# Designing a minibinder for a Pvc16 domain

The target is the Pvc16 N-terminal domain-containing protein from Alphaproteobacteria.

Target sequence: MSTALLAASQSVQAVLLAALQADTALGVLFPPLGASVVSLATPDGMVALDQTGVSIWLYRVVRDEQLLNQPPRRLPPDRLQAVPLPMRLHYLVTPMMRGNAGEPAPETDQHVLGAILRTFHRQPSLSGAALAGSLRGTDQRIRVNLESPPIDELARVWDTLDQPYRASLCYEVSVVEVESDRPDAHGPPVLQSEPGLGQASPLLHPAGALP

Starting binder: SRELEIPQREQNMLIQGANEFMEEYDAAGGGDDSDEELQRKFFARMKEVLAEIKAQREADEAAQ

Nothing here was made or assayed, so every structure and outcome is a prediction.

## Round 1: S34K

The binder's Ser34 sits in the loop between its two helices, without steady target contact. Can lysine go there?

Result: The swap is predicted to be damaging. The binder loses its reliable placement, which the contacts do not explain. The starting design remains the parent.

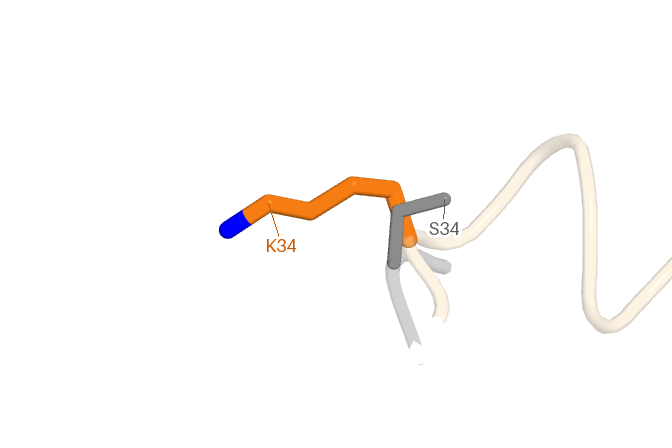
S34K, with no target residue near enough to draw; close-ups show old side chains in gray, new ones in orange and target residues in blue. Dashes in these pictures mark polar contacts in a single prediction; the text follows the consensus of the predictions, so the two can differ.

## Round 2: K54A

Lys54, in helix 2, grazes the target's Asp162. What happens when it shrinks to alanine?

Result: This is predicted to weaken binding. The docking becomes uncertain, perhaps because even a loose attraction between opposite charges helps.

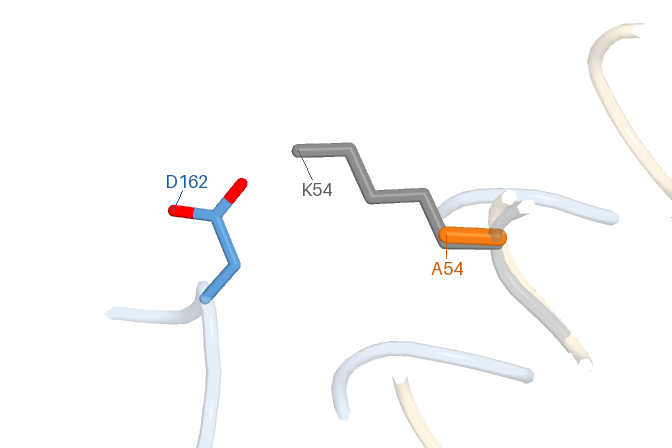
K54A beside target Asp162.

## Round 3: E10F

Glu10, in helix 1, rests against the target's Leu49. Would phenylalanine suit that greasy neighbor?

Result: The variant is inferior by the score. No dependable complex emerges, possibly because the rigid ring is too bulky here.

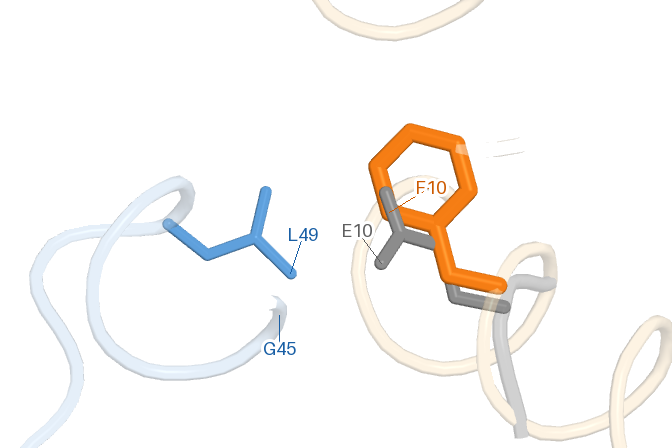
E10F with target Gly45 and Leu49.

## Round 4: E23T

Glu23, in helix 1, lies near the target's Asp181. How does uncharged threonine compare?

Result: A predicted gain, and E23T enters the parent. Thr23 makes no steady contact, so the benefit probably comes from ending the repulsion between two acids.

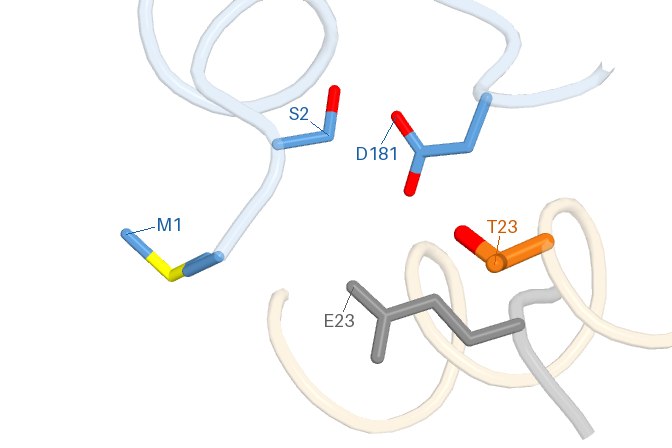
E23T with target Met1, Ser2 and Asp181.

## Round 5: L14R/N19K/D35E

In helix 1, Leu14 touches target Ala41 and Thr42, and Asn19 hydrogen-bonds to target Ser2. Asp35, in helix 2, sits near target Glu65. How do longer, charged side chains fare?

Result: The trio is predicted to be strongly deleterious, leaving no convincing arrangement. Burying arginine at position 14 could be costly, but no swap is isolated.

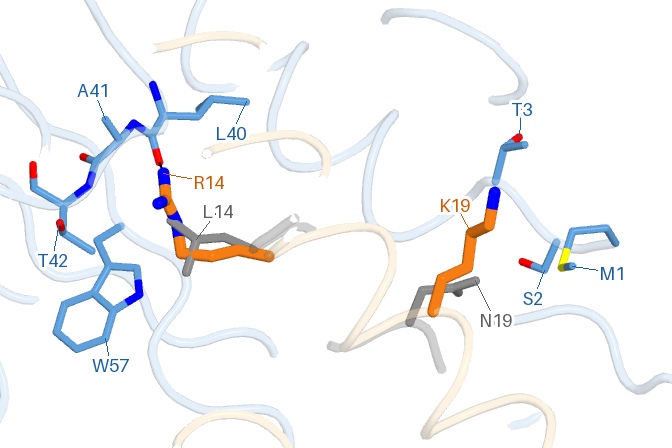
L14R and N19K near target Ser2, Ala41 and Thr42.

## Round 6: P7E/D26L/F43I

In helix 1, Pro7 meets target Leu49 and Gln51, while Asp26 touches target Leu85 and hydrogen-bonds with Ser180 and Arg182. Phe43, in helix 2, leans on target Arg156 and Val157. What does changing all three do?

Result: A large predicted loss, with the binder's position unresolved. Leucine cannot make aspartate's side-chain hydrogen bond, although either other swap may contribute.

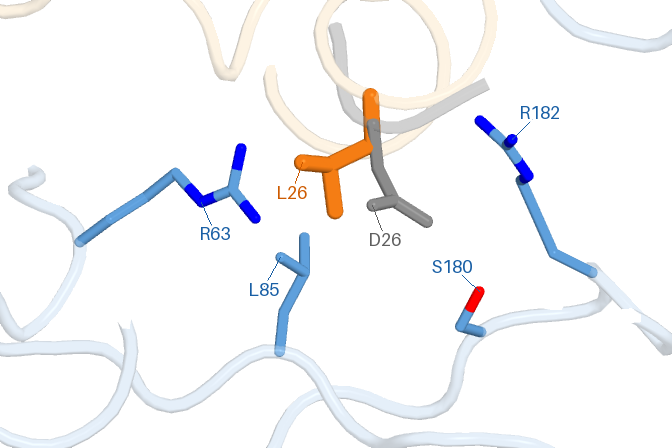
D26L, overlaid on the earlier design's pose, with target Leu85, Ser180 and Arg182.

## Round 7: F43L

The parent's Phe43 still lies against target Arg156 and Val157. What about leucine in its place?

Result: The swap is predicted to be highly advantageous and is kept. Leu43 retains both contacts. The binder's Glu36 gains a salt bridge to target Arg156, and its Gln39 hydrogen-bonds to that arginine and touches target Glu153. Removing the ring may let helix 2 settle more snugly.

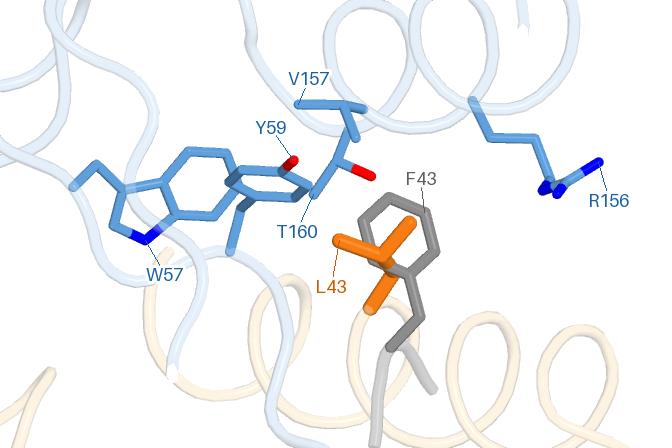
F43L among target Trp57, Tyr59, Arg156, Val157 and Thr160.

## Round 8: P7F/G31T/L50T

Pro7 touches target Leu49, the loop's Gly31 brushes target Arg63, and Leu50 in helix 2 meets target Thr42. Do a ring and two threonines fit?

Result: Together they are predicted to be very damaging, and no trustworthy pose remains. Crowding at 7, a stiffer loop or lost packing at 50 could each be responsible.

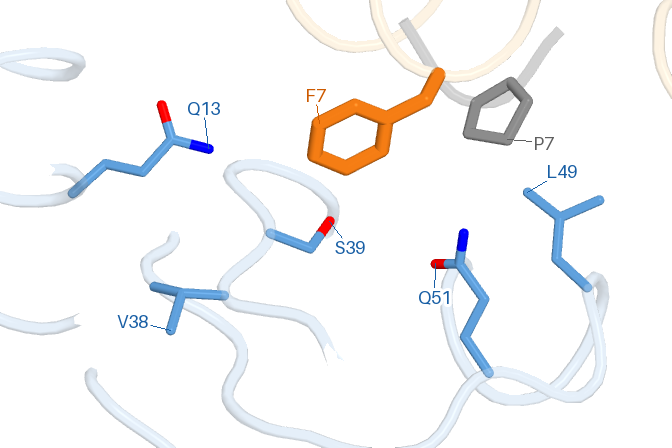
P7F near target Ser39, Leu49 and Gln51.

## Round 9: N19E

Asn19 contacts target Met1 and Leu5 and hydrogen-bonds to the Ser2 backbone. Can glutamate stand in?

Result: It is predicted to be neutral, so the parent stands. Glu19 keeps only Leu5, while the binder's Leu38 picks up target Val62. The hydrogen bond appears dispensable.

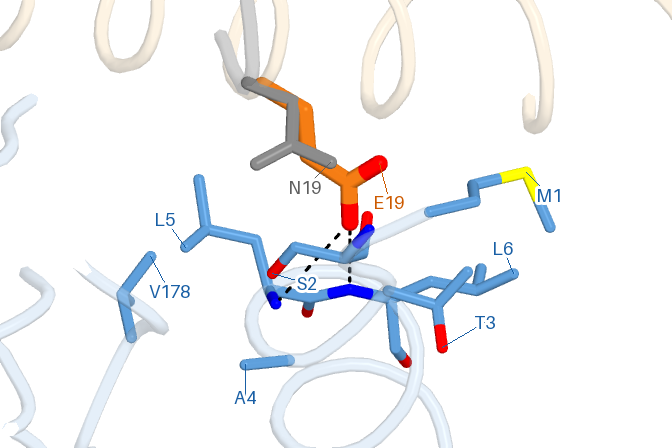
N19E near target Met1, Ser2 and Leu5.

## Round 10: P7L/Q11E/F42Y

Pro7 sits on target Leu49. Gln11, a turn along, touches target Ser39 through Ala41 and hydrogen-bonds to the Leu40 backbone. Phe42, in helix 2, covers the target strand from Leu58 to Val61. How does this combination do?

Result: It is predicted to strengthen binding, and all three swaps carry forward. Leu7 extends its reach to target Ser39, Ala41 and Gln51. Glu11 adds a hydrogen bond to Ser39, and the Tyr42 hydroxyl adds one to the Leu58 backbone. Elsewhere, the binder's Arg57 pairs with target Asp44, its Leu50 shifts from Thr42 to Thr160, and its Ile15 leaves Leu5. Broader packing and new hydrogen bonds plausibly help, but the credit cannot be divided.

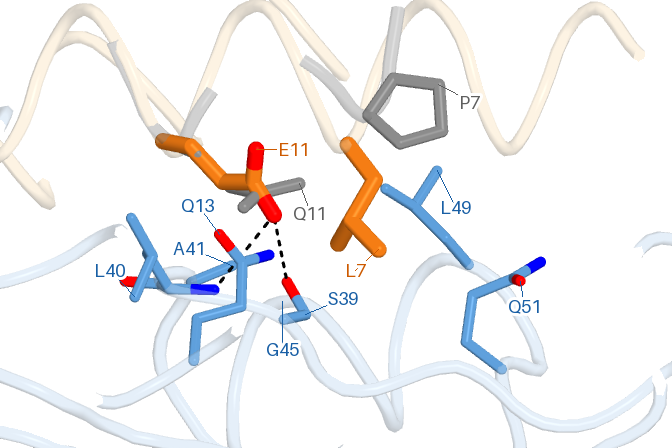
Q11E and P7L with target Ser39, Leu40, Ala41, Leu49 and Gln51.

## Round 11: A27I/D35N/R40E

Ala27, in helix 1, has no lasting target contact. In helix 2, Asp35 skims target Arg60, and Arg40 faces the like-charged target Arg156. Does rearranging these charges matter?

Result: The set is predicted to be tolerated, with no gain, and is not adopted. Ile27 stays free, Asn35 touches target Val62, and Glu40 only grazes Arg156. The binder's Gln39 trades its Glu153 and Arg156 contacts for a hydrogen bond to the target's Tyr59 backbone, so gains and losses may cancel.

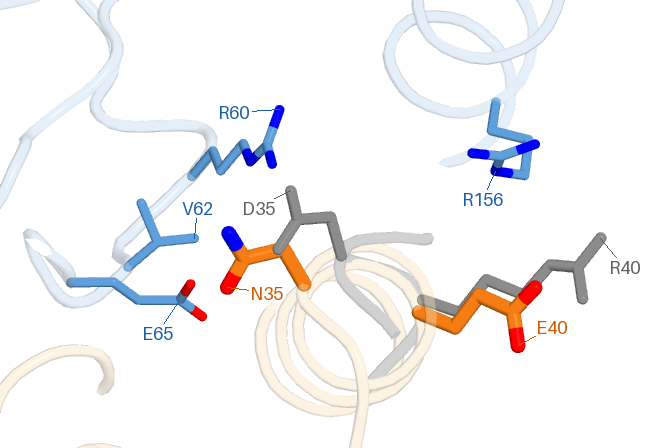
D35N and R40E with target Arg60, Val62, Glu65 and Arg156.

## Round 12: Y42H/L43M/L50F

Along helix 2, Tyr42 lies over target Leu58 through Val61, Leu43 meets target Arg156, Val157 and Thr160, and Leu50 also touches Thr160. Can this face be reshaped?

Result: The variant is far inferior by the score, and its binding mode is unclear. Changing three packed side chains may spoil the fit, though none can be singled out.

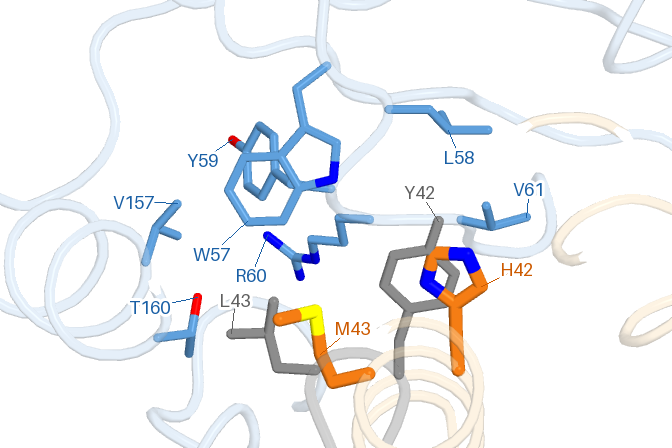
Y42H and L43M near target Leu58, Tyr59, Val61, Val157 and Thr160.

## Round 13: E10I

Glu10 now lightly contacts target Gly45 and Leu49. How does isoleucine fare?

Result: No appreciable change is predicted, and the parent keeps Glu10. Ile10 reaches target Ala41, but the binder's Leu7 and Gln39 lose contacts. Shape may matter more than greasiness here, although phenylalanine was tried in a different parent.

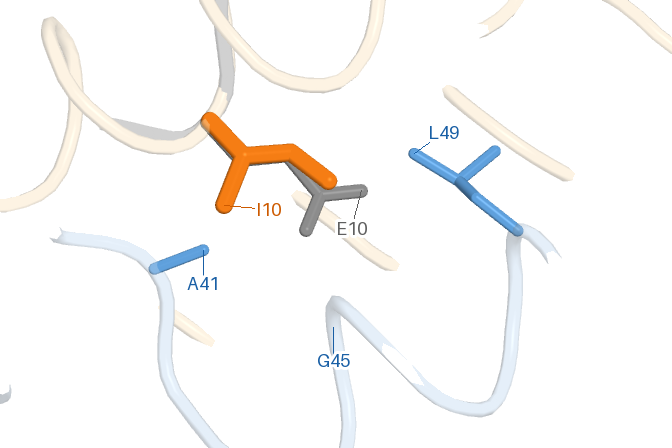
E10I with target Ala41, Gly45 and Leu49.

## Round 14: D32N

The loop's Asp32 has no steady partner on the target. Does its charge count?

Result: The swap is predicted to be neutral and is left behind. Asn32 also lacks a partner, suggesting that this charge contributes little.

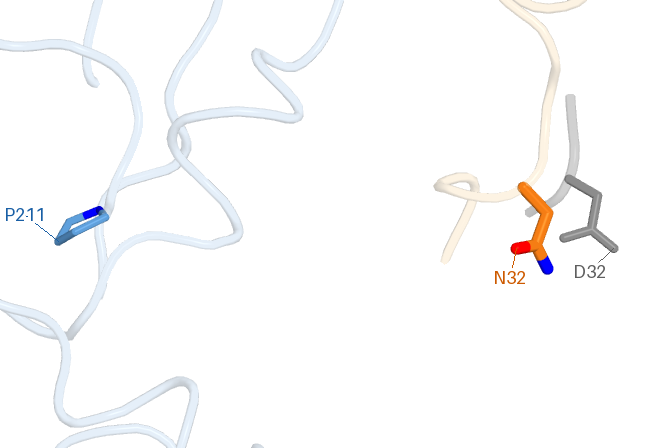
D32N with target Pro211.

## Round 15: I6L/D32T/R57S

Ile6, in helix 1, touches target Leu49, and Asp32 is free. Arg57, in helix 2, forms a salt bridge with target Asp44 and rests on Ala48. What follows from replacing them?

Result: The variant scores about level with the parent, which stays. Leu6 keeps Leu49, while Thr32 and Ser57 make no steady contacts. The binder's Lys54 also loses its salt bridge to target Asp162. New packing, including the binder's Leu43 on target Trp57, may compensate.

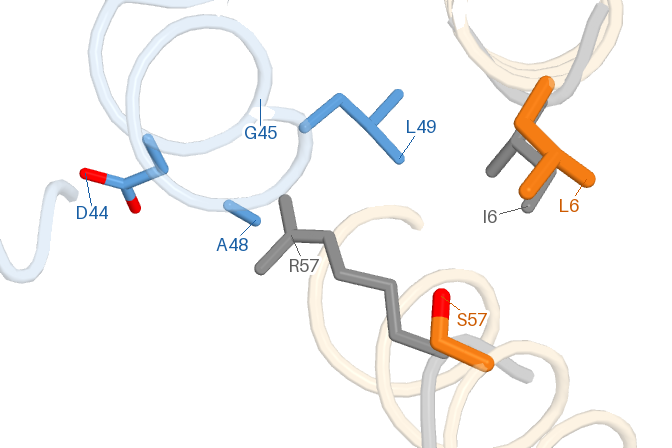
R57S and I6L with target Asp44, Gly45, Ala48 and Leu49.

## The best design

The best design carries P7L/Q11E/E23T/F42Y/F43L. It is far superior to the start by the score, and its interface is predicted with confidence.

Final binder: SRELEILQREENMLIQGANEFMTEYDAAGGGDDSDEELQRKYLARMKEVLAEIKAQREADEAAQ

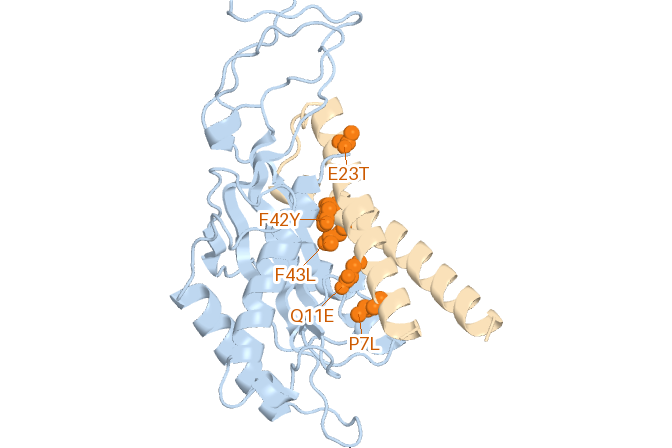
The final complex, with the target pale blue, the binder pale orange and side chains that differ from the start as orange spheres.

## What this target wants

On helix 2, the predictions favor leucine over phenylalanine at 43, against target Arg156, Val157 and Thr160, with the binder's Glu36 and Gln39 engaging Arg156. They also favor lysine over alanine at 54, near target Asp162.

Three choices are favored as a set: leucine at 7 beside target Leu49, glutamate at 11 hydrogen-bonding to target Ser39 and Leu40, and tyrosine at 42 along the target's Leu58 to Val61 strand. The best model also retains the binder's Leu14, Asp26 and Leu50, which were replaced only within losing combinations.

The predictions disfavor glutamate at 23 near target Asp181, phenylalanine at 10 and lysine at 34. Positions 19 and 32 appear more forgiving.